# A nanobody against a DUF86 protein

The starting design was a nanobody set against a largely helical patch of a DUF86 domain-containing protein from Eubacteriales. Every structure and binding effect here is a prediction, not a measurement, and may be mistaken.

Target sequence: MPRIEDSERDINIISHILDYCRDIETTHAEFSRSKEKFFLTRTYQNAVGMCVLQIGELVKHLSPAFTKAHPSIDWRSAARARDIYAHHYGRMDFEIAWETATTVIDELTAFCEEYLS

Starting nanobody, numbered sequentially along the chain: QVQLQESGGGLVQAGGSLRLSCAASGGTVSRYDMGWFRQAPGKEREFVAASFEGRGYTYYADSVRGRFTISRDNAKNTVYLEMNSLKPEDTAVYYCAANSSGDTSSLLEEYIEFWGQGTQVTVSS

The predicted pose of the binder on its target:
């Protein structure tokens, strides 16, 4: 059984993950959620990238009991989100970054909002 | 301070190929993010292709992906747009564009610092 401290810590982690997801949503809104603008604008890329990196670090700290109890999210892939940025010898694969920032983040946002409601 | 001069435009049949050149002077292309835009008659100027120096990637508008290739020749201080499988819809004035490469750089049209004069490409059916 999970300890009460693990449960409180997991809730806090999910709350912080949601904050970063909402920061990504705000950034998308500022750029009209445009893939073209994402590829053409370094500040858009950087703002989203920082949030994704922080989310990946937070996911790594979720208790094993939490991730086992919620298999609808691929926690392993979410924790590896930052590794997507490192595969090209100092060049970022922005197609993968866009997929992460849209599809993956949308799913994670929906989960976090439901969990915390 | 950088000045951009396009060349290589002309008339070509549908399915044909052209290579546009953008020669830079007063600055070195390796310090700039470079792009190509185009404007058809009666339409707004639209993005075509980009080459980002700082992060080392290229990006293409959906309408040209797979047919057009942007490239650089730093020794000649020149950027190219190789256009293959040309369609009548590609008829436009093509503009070379440049911004200083950096953390806040953007190739969105409203942020472009330097433009060439344009070169006409006409694709006949």
């Amino acid at each position: 059984m999970p300890r009460i401290e693990d449960s409180e810590r997991d809730i806090n982690i999910i709350s912080h993950i949601l904050d970063y997801c909402r920061d990504i949503e705000t950034t998308h809104a500022e750029f009209s959620r445009s893939k073209e603008k994402f590829f053409l604008t370094r500040t858009y890329q950087n703002a989203v990238g920082m949030c994704v990196l922080q989310i990946g670090e937070l996911v790594k700290h979720l208790s094993p009991a939490f991730t086992k109890a919620h298999p609808s999210i691929d926690w392993r892939s979410a924790a590896r989100a930052r590794d997507i940025y490192a595969h090209h010898y100092g060049r970022m694969d922005f197609e993968i970054a866009w997929e992460t920032a849209t599809t993956v983040i949308d799913e994670l946002t929906a989960f976090c909002e439901e969990y915390l409601s | 301070q950088v000045q951009l001069q396009e060349s290589g435009g002309g008339l070509v049949q549908a399915g044909g190929s052209l290579r546009l050149s953008c020669a830079a002077s007063g600055g070195t292309v390796s310090r700039y993010d470079m792009g190509w835009f185009r404007q058809a008659p009666g339409k707004e100027r639209e993005f075509v292709a980009a080459s980002f120096e700082g992060r080392g990637y290229t990006y293409y508008a959906d309408s040209v992906r797979g047919r057009f290739t942007i490239s650089r020749d730093n020794a000649k201080n020149t950027v190219y747009l190789e256009m293959n499988s040309l369609k009548p819809e590609d008829t436009a004035v093509y503009y070379c564009a440049a911004n200083s490469s950096g953390d806040t750089s953007s190739l969105l049209e409203e942020y472009i610092e330097f433009w060439g004069q344009g070169t006409q490409v006409t694709v006949s059916s």

In CDR2, the binder's Arg55 hydrogen-bonded to the target's Gln45 and Asn46, while Tyr57 bonded to Gln45 and the backbone of Phe39. Both leaned on the target's Phe94. The binder's Phe52, Tyr59 and framework Phe47 together covered the target's Glu36, Phe39 and Leu40. CDR3 ran alongside target residues 40 to 43, held largely by backbone hydrogen bonds.

A script chose the swaps, all in the binder, and each design was built on and compared with the best design so far.

## CDR2 and the neighbouring CDR3 loop

The first design changed arginine 55 to isoleucine, tyrosine 57 to lysine and tyrosine 59 to tryptophan. It was expected to reduce affinity and was set aside. No reliable binding arrangement emerged, so the new contacts were unknown. Isoleucine cannot make arginine's side-chain hydrogen bonds, and lysine has no ring to lay against the target's Phe39 and Phe94, so either could have contributed.

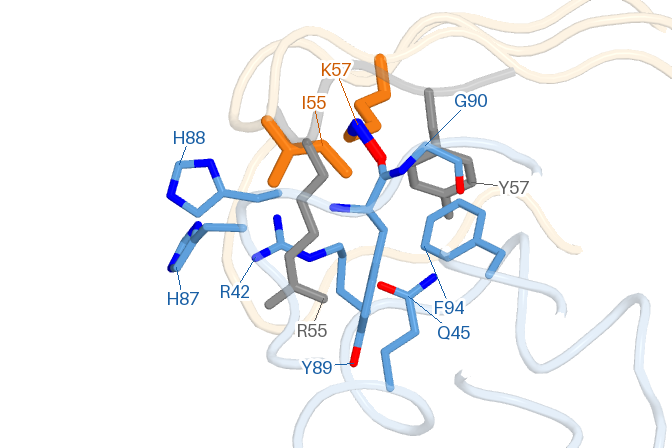
Arginine 55 to isoleucine and tyrosine 57 to lysine near the target's Arg42, Gln45 and Phe94, with old side chains gray, new ones orange and target residues blue. In every panel, a dashed line is a polar contact in that particular model; a bond that most other predictions lack is treated as absent in the text.

In CDR3, aspartate 103 to glutamate, threonine 104 to tyrosine and tyrosine 111 to asparagine were together expected to enhance affinity, and this became the best design so far. Tyr104 rested on the target's Thr43, as threonine had, perhaps covering it more fully. Position 103 still only grazed the target, and 111 had no lasting contact, so no single swap could be credited.

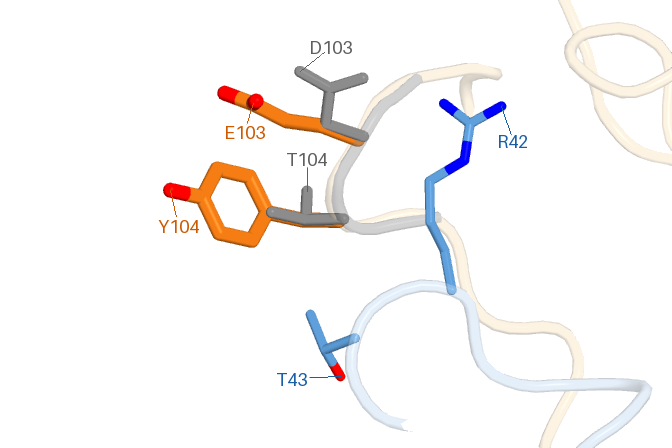
Aspartate 103 to glutamate and threonine 104 to tyrosine beside the target's Arg42 and Thr43.

Next came phenylalanine 52 to threonine, glycine 54 to serine and arginine 55 to serine. Affinity was expected to fall sharply, and the swaps were dropped. Thr52 only brushed the target's Phe39, Ser54 made glancing contacts, and Ser55 lacked arginine's bonds to Gln45 and Asn46. The binder's unchanged Tyr57 also lost its bonds to Phe39 and Gln45, finding the Phe94 backbone instead. The two CDR2 positions may therefore have supported each other.

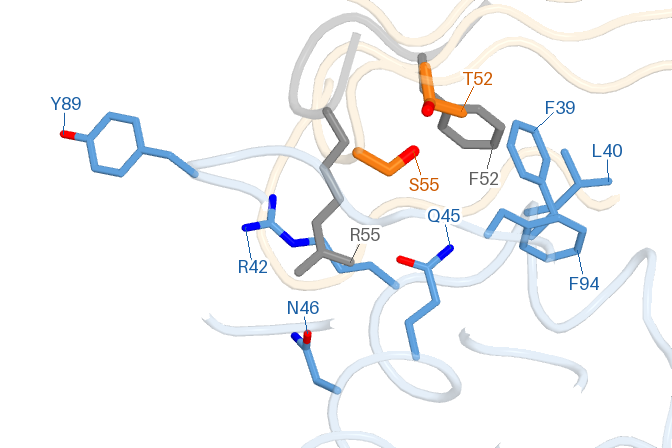
Arginine 55 to serine and phenylalanine 52 to threonine, with the target's Phe39, Leu40, Gln45 and Asn46.

Arginine 55 to tryptophan, paired with glutamate 103 to asparagine, was expected to reduce affinity greatly and was not kept. The complex could not be modelled with confidence. Glu103 had been peripheral, so suspicion fell on position 55, where a rigid ring offers bulk without arginine's flexible, hydrogen-bonding tip.

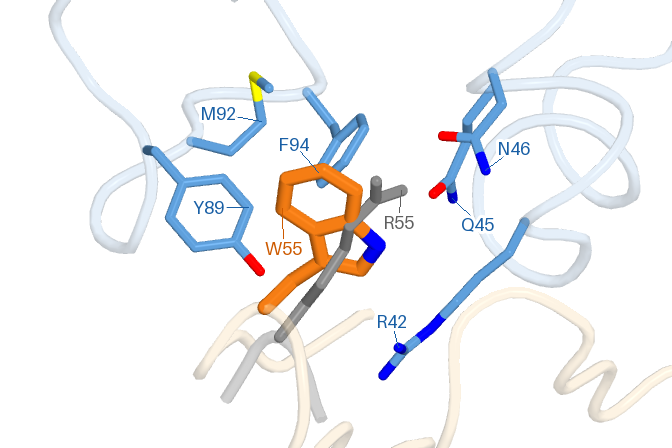
Arginine 55 to tryptophan near the target's Arg42, Gln45, Asn46 and Phe94.

Another design changed tyrosine 57 to phenylalanine and serine 106 to glycine. A large loss of affinity was expected, and it was discarded. Its placement was uncertain. Phenylalanine keeps the ring but lacks the hydroxyl, the likely link to the target's Gln45 and Phe39 backbone. Ser106 had made only light contact, though glycine could also have loosened CDR3.

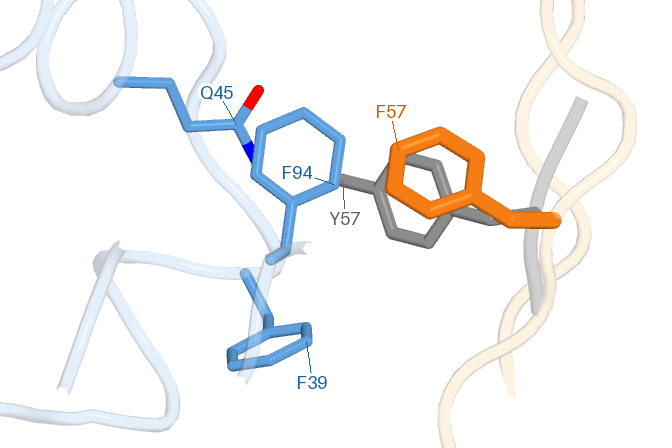
Tyrosine 57 to phenylalanine, laid onto the earlier design's pose, with the target's Phe39, Gln45 and Phe94.

With arginine 55 to asparagine, tyrosine 59 to glutamate and glycine 102 to threonine, the expected affinity dropped steeply, and none was retained. There was no trustworthy pose to inspect. Asparagine is polar but much shorter than arginine, glutamate would put a negative charge where a ring had met the target's Glu36, and threonine might strain the backbone that bonded to Arg42.

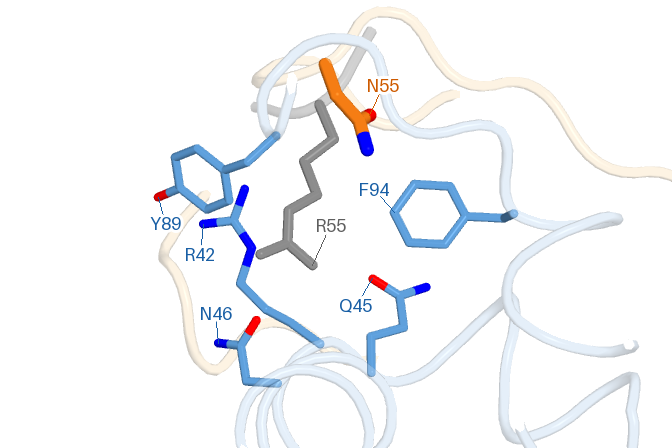
Arginine 55 to asparagine, laid onto the earlier design's pose, near the target's Arg42, Gln45 and Asn46.

Phenylalanine 52 to leucine, tyrosine 57 to threonine and glutamate 103 to aspartate were expected to reduce affinity severely, so the best design stood. The nanobody found no convincing position. Leucine stayed hydrophobic and aspartate restored the starting residue, which made the loss of Tyr57's ring and reach a plausible cause.

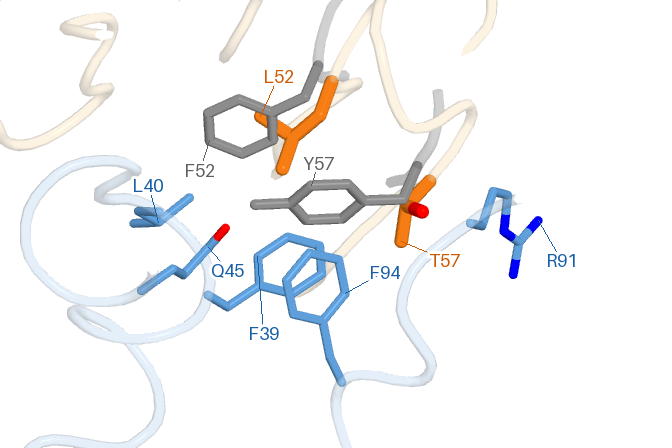
Tyrosine 57 to threonine and phenylalanine 52 to leucine, with the target's Phe39, Leu40, Gln45 and Phe94.

The following design combined arginine 55 to histidine, tyrosine 104 to phenylalanine and serine 106 to glycine. Much weaker affinity was expected, and it too was left behind. Its interface remained unresolved. Histidine probably could not span the target's Gln45 and Asn46 as arginine had, but the CDR3 swaps may have shared the blame.

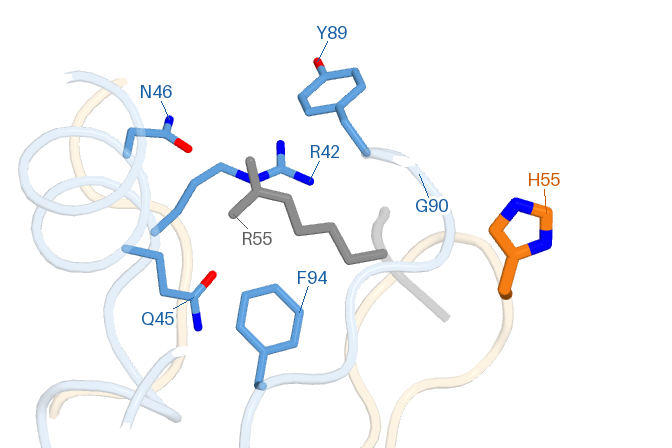
Arginine 55 to histidine, laid onto the earlier design's pose, beside the target's Arg42, Gln45 and Asn46.

Tyrosine 57 to threonine returned, now with serine 106 to aspartate. The pair was expected to reduce affinity and was not adopted. Thr57 merely skimmed the target's Gly90 and Arg91, giving up tyrosine's hydrogen bonds and its contact with Phe94. Asp106 settled against the target's Thr41, but the binder's Phe52 came away from Phe39 and its Tyr104 from Thr43. A hydroxyl on a short side chain was apparently no substitute.

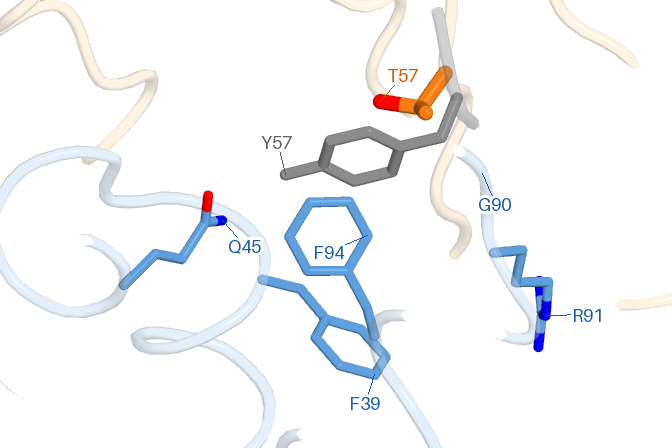
Tyrosine 57 to threonine among the target's Phe39, Gln45, Gly90, Arg91 and Phe94.

## The start of CDR3 and the rim around Arg42

Asparagine 99 to valine and serine 101 to glutamine were expected to enhance affinity, and both were carried forward. Neither position held a steady contact with the target, before or after. However, the binder's Leu107 now nestled against the target's Leu40, suggesting an indirect effect on the shape of CDR3.

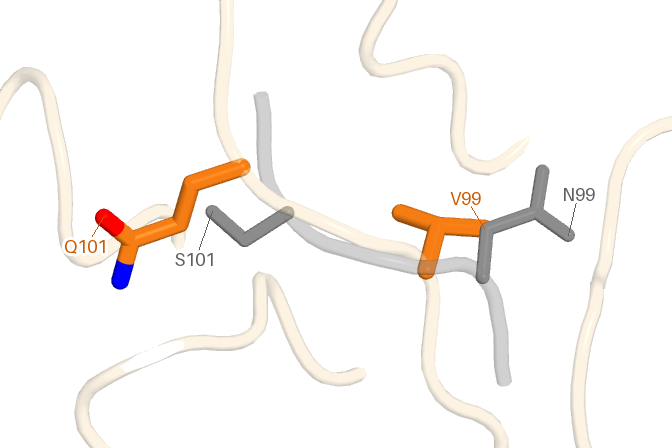
Asparagine 99 to valine and serine 101 to glutamine, with no target residue close enough to be drawn.

For arginine 55 to threonine with glycine 102 to aspartate, the expectation was a large reduction in affinity, and the design was dropped. No dependable complex was obtained. Aspartate might seem a natural partner for the target's Arg42, but Gly102 had bonded to it through the backbone, and this design also gave up the binder's long arginine.

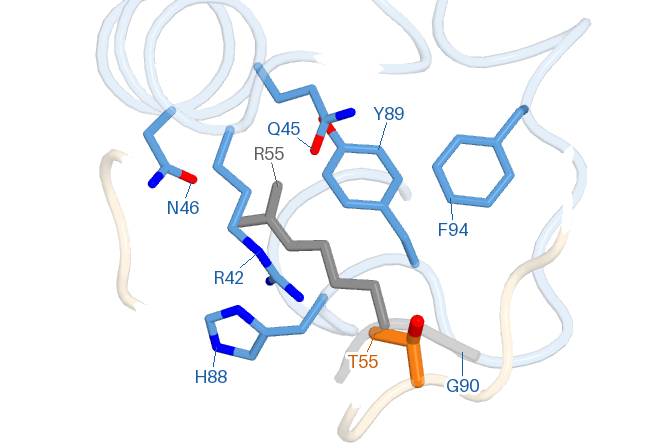
Arginine 55 to threonine near the target's Arg42, Gln45, Asn46 and Phe94.

Phenylalanine 52 to valine with glycine 54 to serine was expected to enhance affinity and became the best design so far. The contacts did not explain why. Val52 only grazed the target's Phe39, where the ring had covered both Phe39 and Leu40. Ser54 lightly met the target's Arg42, and the binder's Ser106 eased off Thr41. Since Ser54 and a small residue at 52 had appeared earlier, that earlier loss probably owed more to replacing Arg55.

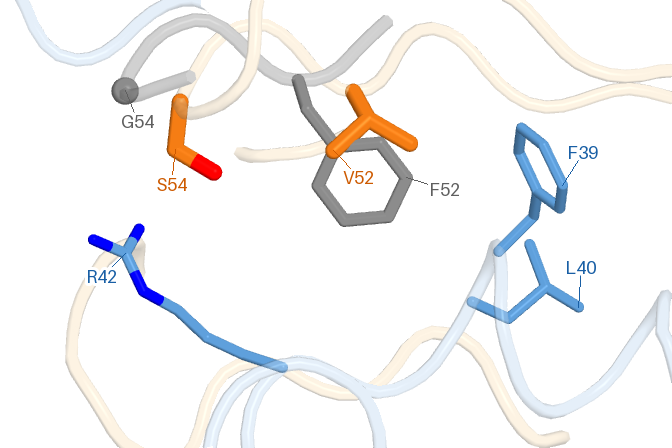
Phenylalanine 52 to valine and glycine 54 to serine, with the target's Phe39, Leu40 and Arg42.

## The stretch from Glu36 to Arg42

Serine 106 to tyrosine and leucine 107 to arginine were expected to reduce affinity heavily and were not kept. The nanobody shifted, and although Tyr106 lay against the target's Leu40, Arg107 lost both the backbone bond and the hydrophobic contact that leucine had made there. The binder's Ser105 lost its backbone bond to Arg42, and its Leu108 left Lys37. Added bulk, or charge beside a greasy surface, may have displaced the loop.

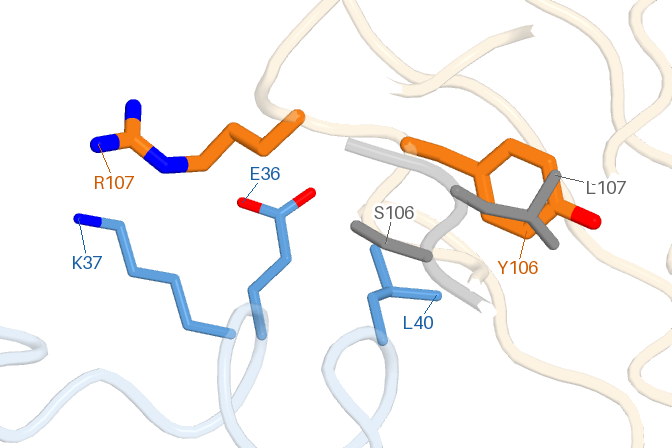
Serine 106 to tyrosine and leucine 107 to arginine, with the old binder laid onto the new pose, near the target's Glu36, Lys37 and Leu40.

Tyrosine 59 to tryptophan, together with leucine 107 to arginine, was expected to cost a great deal of affinity and was set aside. The binding geometry was unclear. Arginine again seemed a poor match for the target's Leu40, while the larger ring may have fitted badly against Glu36 and Phe39.

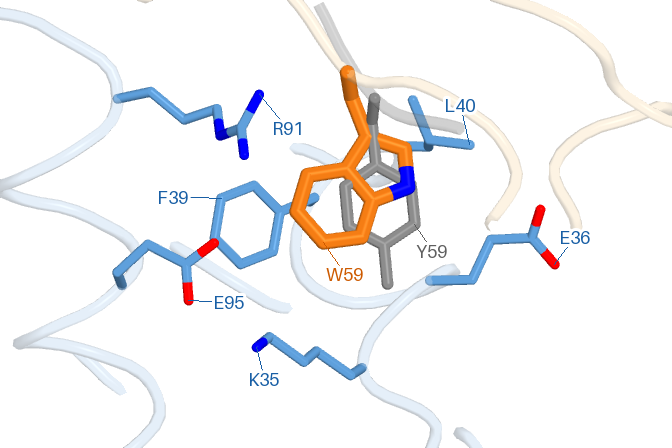
Tyrosine 59 to tryptophan beside the target's Glu36, Phe39 and Leu40.

Arginine 55 to glycine with serine 105 to asparagine was expected to reduce affinity greatly, leaving the best design unchanged. Gly55 had no side chain to reach the target's Gln45, Asn46 or Phe94. Asn105 only brushed the target's Arg42, without serine's backbone-to-backbone bond, so both loops had lost a hold.

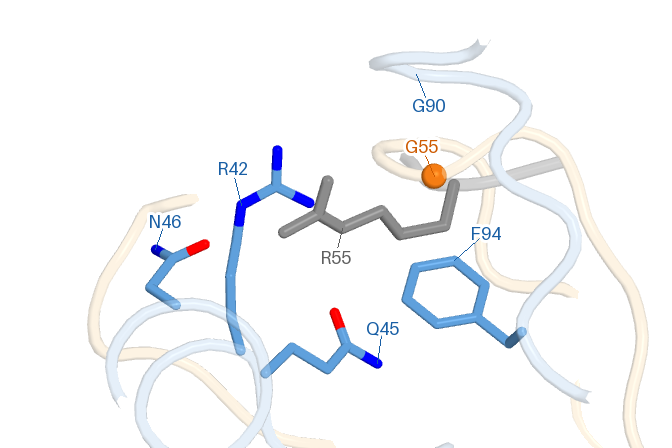
Arginine 55 to glycine, with the target's Arg42, Gln45, Asn46 and Phe94.

## What this target wants

The best design overall carried Val52, Ser54, Val99, Gln101, Glu103, Tyr104 and Asn111. Its interface was modelled with confidence, and its expected affinity was far above that of the start.

Final nanobody: QVQLQESGGGLVQAGGSLRLSCAASGGTVSRYDMGWFRQAPGKEREFVAASVESRGYTYYADSVRGRFTISRDNAKNTVYLEMNSLKPEDTAVYYCAAVSQGEYSSLLEENIEFWGQGTQVTVSS

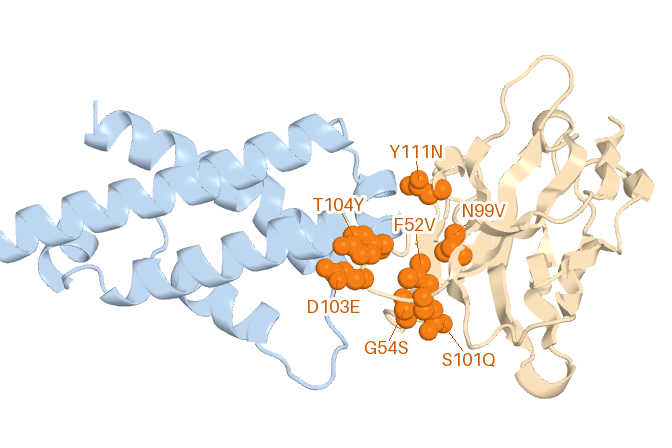
The whole final complex, with the target pale blue, the binder pale orange and side chains that differ from the start as orange spheres.

The predictions favored a long hydrogen-bond donor at binder position 55, namely arginine, reaching the target's Gln45 and Asn46 despite the like charge of Arg42 nearby. At 57 they favored tyrosine, with its ring on the target's Phe39 and Phe94 and its bonds to Gln45 and the Phe39 backbone. Every design replacing either residue fared worse, although each carried other swaps too.

They also favored keeping the binder's Phe47 and Tyr59 over the surface around the target's Glu36, and the hydrophobic Leu107 and Leu108 against Leu40. Small residues, Gly102 and Ser105, suited the backbone bonds to the target's Arg42, and Tyr104 suited Thr43. The predictions argued against shortening 55 or 57, putting charge at 107, or crowding the CDR3 backbone. The gains came from combined swaps around and behind these anchors, with the anchors left in place.